# Designing a minibinder for a bacterial rhodanese-related sulfurtransferase

Target sequence: MLRERIKQMDLDFFAAGGPKIGLDAFLELWKKGEAILLDVRFEEEVELFKVGFGINIPLYKLPENLERLPKDKLIVTFCPEKVRATLAYSYLVSEGFENVKVLSASPSDIIAKVKPGFIKKLKEEKE

Starting binder sequence: SMTKEELEKIFAGEPPEVAELAYIVYERLKRRGMNEELFKNVKTPDEFLEAILEAFEELRAREAAAAQ

Structure prediction before any mutation:
Amino acid sequence: MLRERIKQMDLDFFAAGGPKIGLDAFLELWKKGEAILLDVRFEEEVELFKVGFGINIPLYKLPENLERLPKDKLIVTFCPEKVRATLAYSYLVSEGFENVKVLSASPSDIIAKVKPGFIKKLKEEKE
Amino acid sequence: SMTKEELEKIFAGEPPEVAELAYIVYERLKRRGMNEELFKNVKTPDEFLEAILEAFEELRAREAAAAQ
Repeated sequence: MLRERIKQMDLDFFAAGGPKIGLDAFLELWKKGEAILLDVRFEEEVELFKVGFGINIPLYKLPENLERLPKDKLIVTFCPEKVRATLAYSYLVSEGFENVKVLSASPSDIIAKVKPGFIKKLKEEKE
Repeated sequence: SMTKEELEKIFAGEPPEVAELAYIVYERLKRRGMNEELFKNVKTPDEFLEAILEAFEELRAREAAAAQ
């Protein structure tokens, strides 16, 4: 019972924290398999610099590709600036997605976090 | 009521697909009865996105109250 309340409080906290989520909070959920990144950049941008952590659906293709999005995970929208990711968030909410947020991090924030030590810890946790 | 042409002007510095999706979102919120006064003085992409987020929050609160 107490453990279930703590877990529910964590989920309610993220849902009640408004439309944005920070990088550290996203990464904790992603490690647990509870969140994915929705990268809404163009394919050409992703080809030059892949972010990972989920799926790429360019913003203009999002309306025809909703079936590719998990219903049981937090969907965290991303682009280098805030406009495309915020519109993707707004569109998904308008389609009835209830578990969506916008990543409050830049590509450079992600690069600074994803270093050899981070990868080593991921491998150790998986065994 | 905001027109597609007004949104295209607001988002002129973005790829054209951004304005098109913004209009789709706007029209969907309008059909759900959003508070259009939130958009009365919108001139920039950031102002539009703030209005959209506020409209979502107001509609969410209204729907939650109706579900009681």

Every structure and every effect on binding here is a computed prediction, not a measurement.

## Mutant 1

Would you keep or drop L49V, in the binder's fourth helix?

Prediction: Keep it; modelled binding improves greatly. Valine reaches the same target residues as leucine: V83, T86 and L87. Binder F11 and P45 gain contacts with target L87 and V83 respectively, while binder F56 loses target S94. The shorter side chain may let its neighbors settle closer to this largely hydrophobic patch. This mutant becomes the template, the design on which further swaps are made.

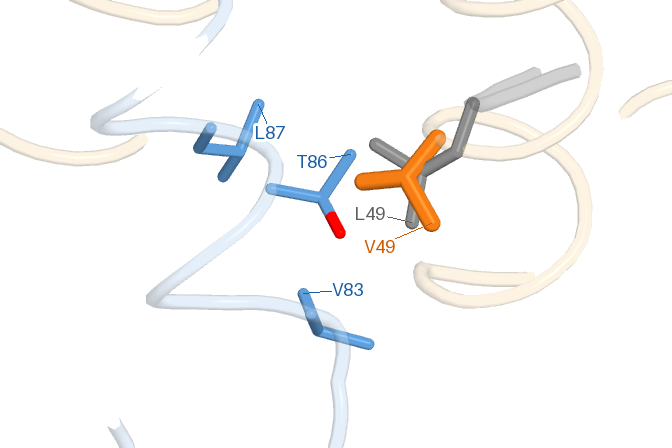
L49V beside target V83, T86 and L87, with the old side chain gray, the new one orange and target residues blue. Each close-up shows one of several predicted models, with close polar atoms joined by dashes; the text follows the consensus of the predictions, so the two can differ.

## Mutant 2

A colleague expects D46I, also in helix 4, to bind more poorly than the template. Do you agree?

Prediction: Yes, much more poorly. Binder D46 only grazes target K82 and V83. Isoleucine rests against V83, but binder L21 loses target P63. Aspartate's charge may matter near K82, its salt-bridge partner in the starting design. The template keeps D46.

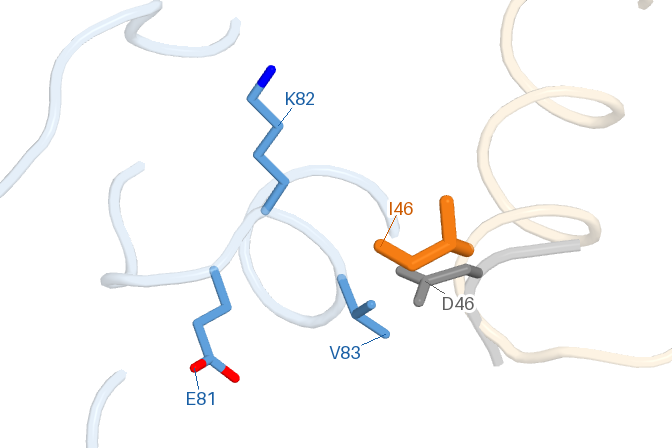
D46I with target E81, K82 and V83.

## Mutant 3

Would E14M/D46F bind any differently from the template?

Prediction: Yes, more weakly. In the binder's loop, methionine leans on target R84, which E14 only brushed, and in helix 4 phenylalanine meets target V83. Both swaps add contact but remove a negative charge near a positive target residue, a possible cost that cannot be assigned to either alone. Neither is kept.

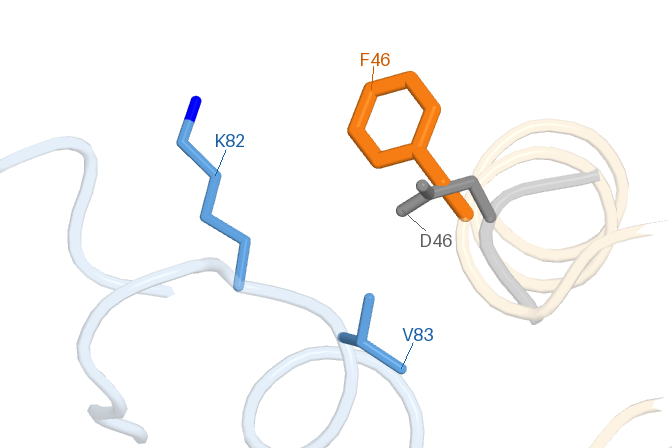
D46F with target K82 and V83.

## Mutant 4

Is complex formation favored or disfavored by the loop swap P15S?

Prediction: Disfavored. Binder P15 lies against target F42 and Y60, whereas serine keeps only a faint touch on Y60. Proline probably suits these aromatic rings better than a small polar residue, and may also stiffen the loop. Proline stays.

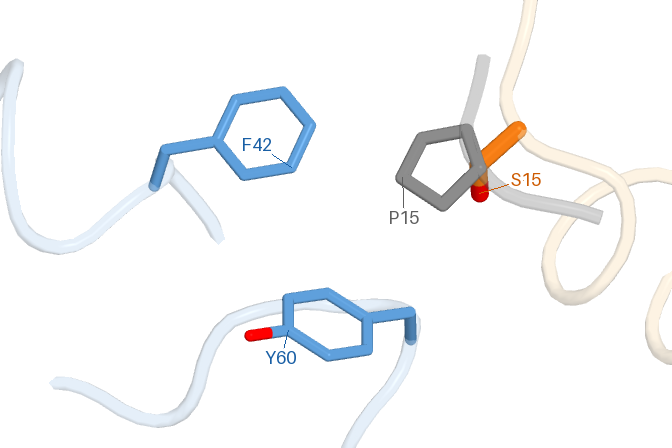
P15S with target F42 and Y60.

## Mutant 5

Does D46A/R60M, a pair of helix 4 swaps, gain or lose affinity relative to the template?

Prediction: It loses a great deal. Alanine retains only aspartate's marginal contact with target V83. Methionine reaches target F14, where binder R60 had just skimmed target Y89. Losing D46 may again be costly, though the two effects cannot be separated. The template is unchanged.

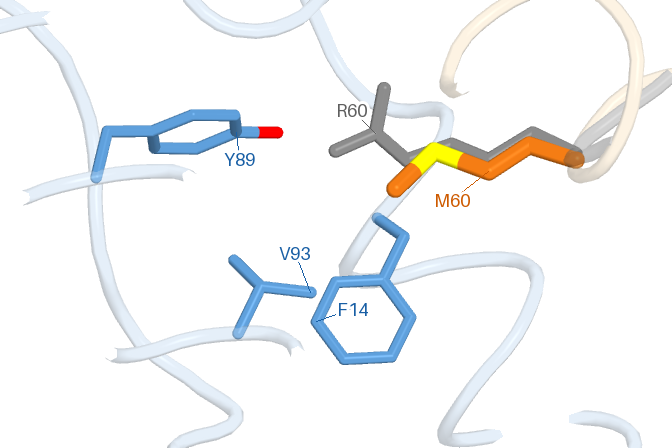
R60M with target F14, Y89 and V93, the old binder overlaid on the new pose.

## Mutant 6

Is R28L, in the binder's second helix, going to bind worse?

Prediction: Yes, far worse. Binder R28 lies along target S94, hydrogen-bonds to it and forms a salt bridge with target E95. Leucine can make neither polar interaction, a plausible cause, although the mutant cannot be placed reliably enough to read its contacts. It is dropped.

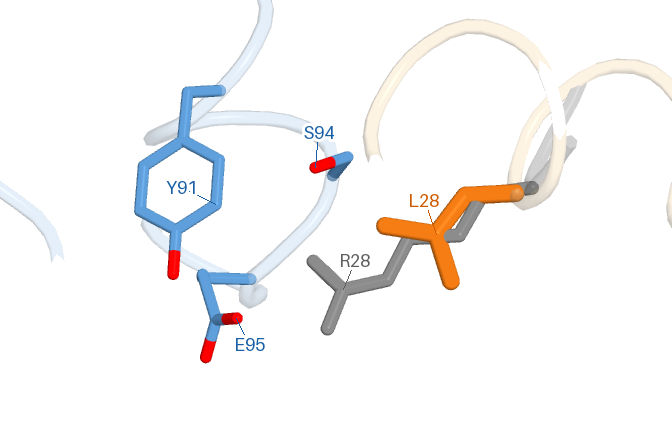
R28L with target Y91, S94 and E95, the mutant overlaid on the template's pose.

## Mutant 7

Would you keep or drop R28N?

Prediction: Drop it; computed binding suffers badly. Asparagine still touches target S94, but the hydrogen bond and the bridge to target E95 disappear. Binder V49 picks up target K82, while binder F11 and L21 lose target L87 and P63. Polarity without arginine's reach and charge appears insufficient.

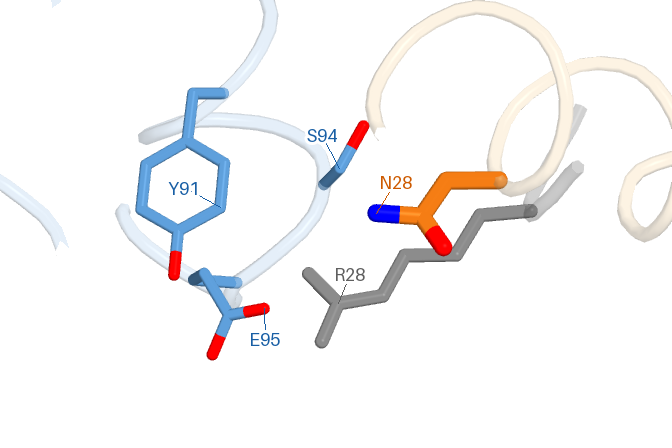
R28N with target Y91, S94 and E95.

## Mutant 8

Your colleague thinks F11V, in the binder's first helix, will weaken binding. Is that so?

Prediction: Yes, greatly. Binder F11 touches target L87, while valine finds no lasting partner. Binder L21 also loses target P63, although binder E50 gains a salt bridge to target K20. With its present neighbors, valine seems too small to replace the ring. The template retains F11.

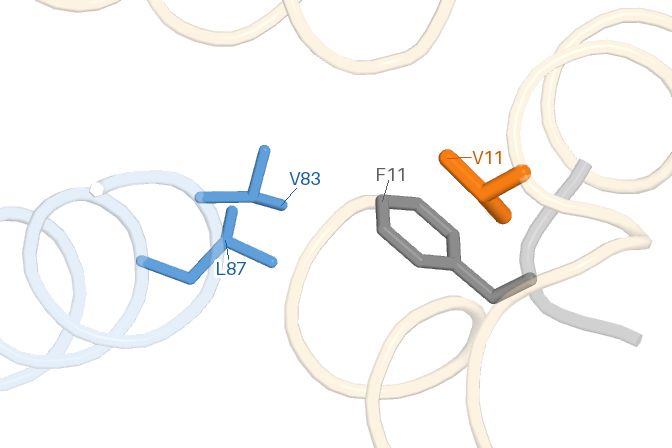
F11V with target V83 and L87.

## Mutant 9

Would P15V/R60V change how well the binder holds the target?

Prediction: Yes, it would hold far more weakly. Valine in the loop loses target F42 and scarcely reaches target Y60, while valine in helix 4 trades a glancing contact with target Y89 for target F14. The loop's losses echo P15S, but either swap could contribute. Both are discarded.

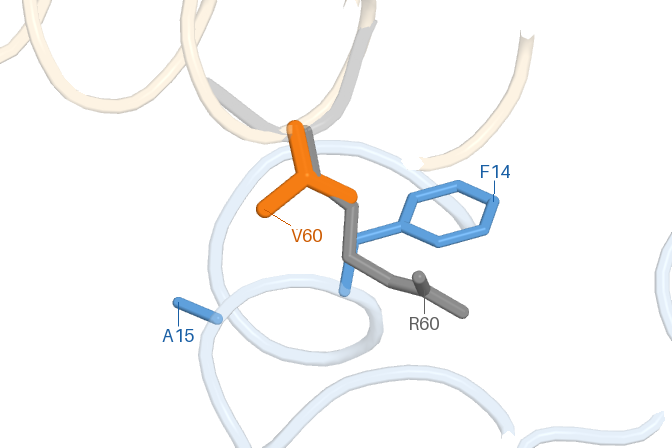
R60V with target F14 and A15, the old binder overlaid on the new pose.

## Mutant 10

Does the loop swap E14I favor or disfavor the complex?

Prediction: It strongly disfavors it. Binder E14 sits at the fringe of target F42 and R84. Isoleucine makes no consistent contact, and binder F11 loses target L87. Such small contact changes hardly explain so large a drop, though lost attraction to R84 may contribute. E14 remains.

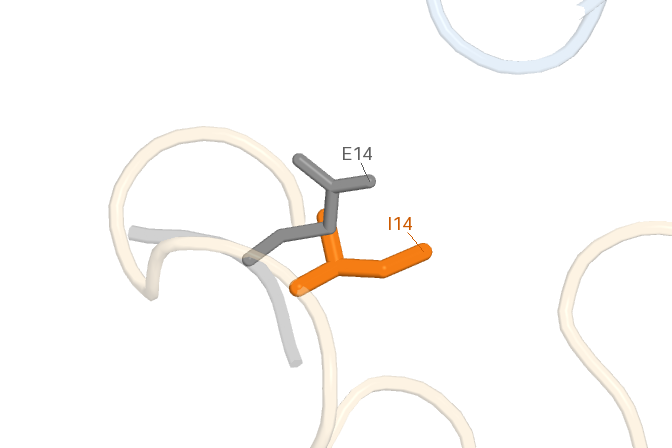
E14I, with the old binder overlaid on the new pose and no target residue near enough to draw.

## Mutant 11

Does E17M/R28E, in helix 2, gain or lose affinity?

Prediction: It loses heavily, and its position on the target is uncertain. In the template, binder E17 rests on target Y60 and binder R28 pairs with target E95. A glutamate at 28 could repel E95, consistent with the other losses of arginine, but E17M's share is unknown. Neither swap carries forward.

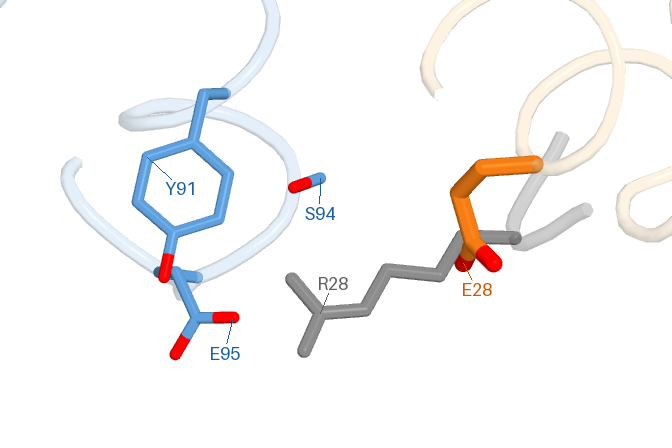
R28E with target Y91, S94 and E95.

## Mutant 12

Is R28W going to bind worse than the template?

Prediction: Yes, much worse. Tryptophan spreads across target M9, V93 and S94, but gives up arginine's hydrogen bond and salt bridge, and binder L53 loses target Y89. Extra hydrophobic surface apparently cannot replace those polar interactions. Arginine stays.

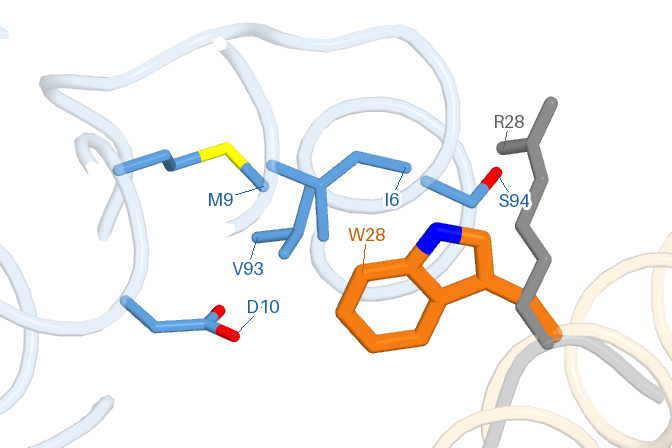
R28W with target M9, V93 and S94, the old binder overlaid on the new pose.

## Mutant 13

Would you keep or drop P15M/A22M?

Prediction: Drop it; modelled binding falls sharply, and no dependable arrangement emerges. The loop gives up the proline that met target F42 and Y60, while helix 2 gains bulk where alanine lay just within reach of target L87. A looser loop or crowding could be responsible.

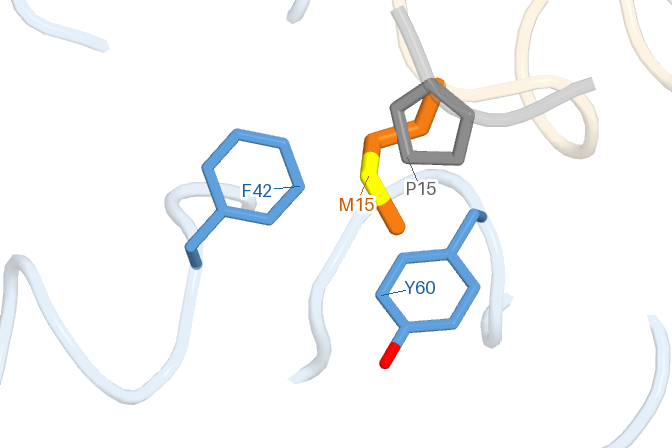
P15M with target F42 and Y60, the mutant overlaid on the template's pose.

## Mutant 14

Your colleague expects F11V/F48Y, in helices 1 and 4, to bind more poorly than the template. What is your opinion?

Prediction: It binds more strongly. Both binder phenylalanines touched target L87; now V11 only grazes target V83, and Y48 only grazes L87. The binder shifts, so that its E14 meets target V83 and forms a salt bridge with target R84, which binder V18 also contacts. Binder E17 loses target Y60, and binder L21 loses target P63 and Y91.

F11V alone was strongly unfavorable on the same template, so F48Y makes the difference when V11 is present, though it is untested alone. The benefit probably comes from the new placement. This mutant becomes the template.

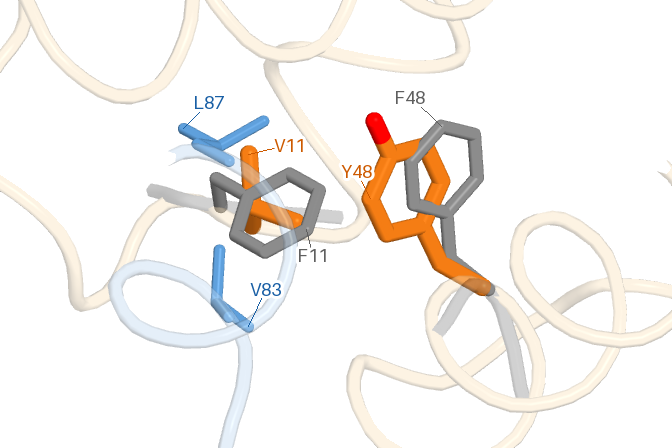
F11V/F48Y with target V83 and L87, the old binder overlaid on the new pose.

## Mutant 15

Would D46E/F56R, both in helix 4, bind differently from the new template?

Prediction: Yes, far more weakly, with no trustworthy placement. Binder D46 is at the edge of target E81 and K82, and glutamate preserves its charge. Binder F56 nestles among target L11, F14, Y89 and S90, a largely nonpolar site likely to resist arginine. That makes F56R the likelier cause, without isolating it. The template stands.

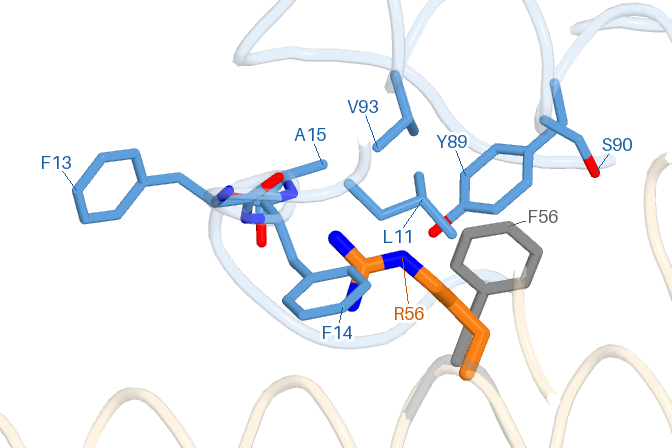
F56R with target L11, F14, Y89 and S90, the mutant overlaid on the template's pose.

## Mutant 16

Is complex formation favored or disfavored by E20A/F56L?

Prediction: Disfavored. In helix 2, alanine gives up binder E20's salt bridge to target R3. Leucine at 56 keeps target Y89 and S90 but loses target L11 and F14. The binder moves: its Y48 gains target L87 and its R60 gains target Y89 and V93, while its L21 and I24 leave target I6 and its L29 leaves target L11. Either swap could loosen the hold on the target's N-terminal region, and neither is adopted.

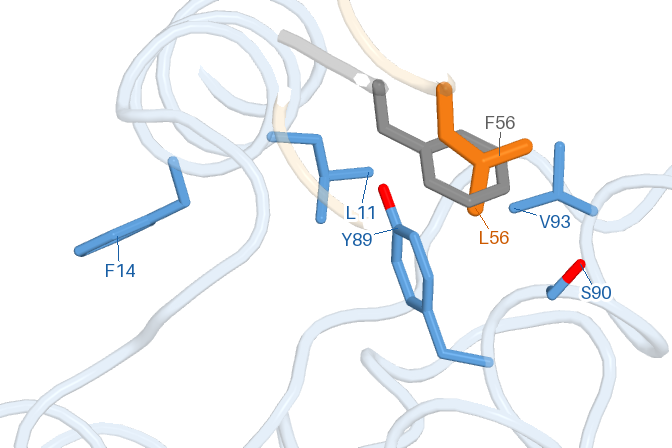
F56L with target L11, F14, Y89, S90 and V93.

## Mutant 17

Does F56R/E57A gain or lose affinity compared with the template?

Prediction: It loses substantially, and where it sits is unclear. Arginine again replaces the ring that lay against target L11, F14 and Y89, while alanine removes most of the helix 4 side chain that touched target P19. A charge in that nonpolar site may be the common problem. The pair is rejected.

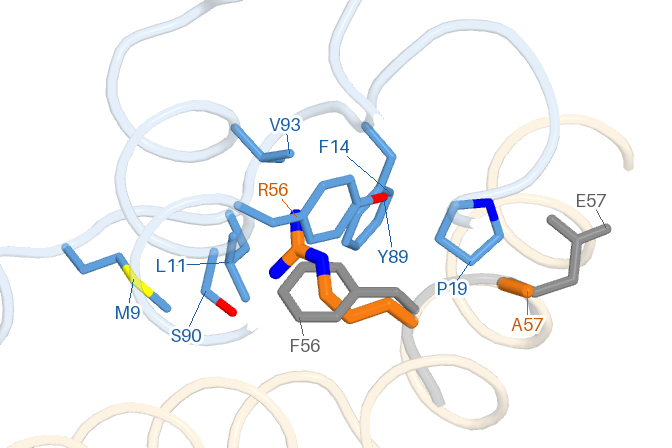
F56R/E57A with target L11, F14, P19 and Y89, the mutant overlaid on the template's pose.

## Mutant 18

Is L53I/F56R going to bind worse?

Prediction: Yes, far worse, again without a reliable placement. Binder L53, in helix 4, fits among target P19, K20, T86, Y89 and V102, and isoleucine's branching may disturb that fit. Still, every mutant containing F56R fares similarly, which points toward the arginine even though it never appears alone. The template keeps L53 and F56.

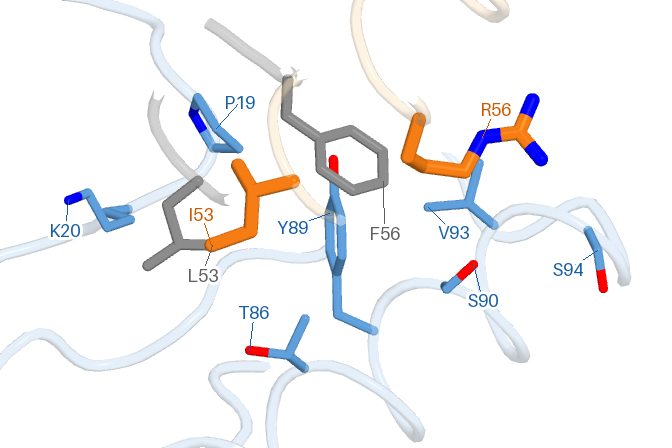
L53I/F56R with target P19, K20, T86, Y89 and S90.

## What the target wants

The best design is mutant 14, F11V/F48Y/L49V relative to the start. It is predicted to bind far better than the starting binder, through a confidently modelled interface.

Final binder sequence: SMTKEELEKIVAGEPPEVAELAYIVYERLKRRGMNEELFKNVKTPDEYVEAILEAFEELRAREAAAAQ

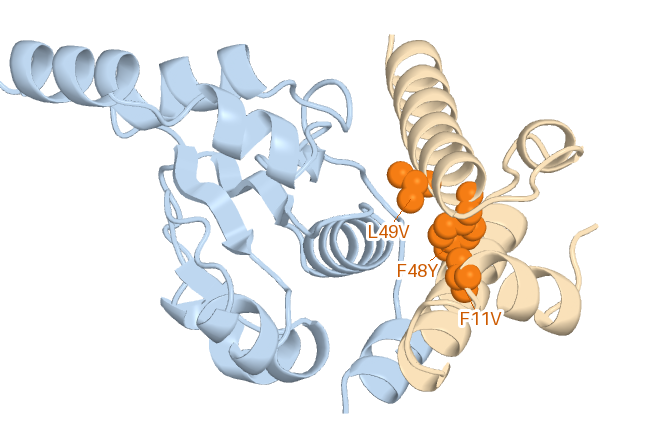
The final complex, with the target pale blue, the binder pale orange and side chains that differ from the start as orange spheres.

The predictions favor a hydrophobic center on binder helix 4: compact V49 against target K82 and V83, L53 between target P19, T86 and Y89, and aromatic F56 against target L11, F14 and Y89. Helix 2 adds nonpolar contacts, with A22 and V25 on target L87, and L21 and I24 on target I6, although most of these positions are untested.

Around that center, the models favor complementary charges: binder E14, E20 and E50 pair with target R84, R3 and K20 respectively. Binder R28 outperforms every replacement tried, though all were tested before the shift; it now hydrogen-bonds to the backbone of target K7. Binder R32 and R60 likewise reach the backbone of target L11 and G17.

The predictions also favor keeping binder P15 against target F42, retaining D46, and using V11 only together with Y48. They argue against arginine at binder position 56, and against trading charged edge residues for hydrophobic ones, even when doing so adds contact.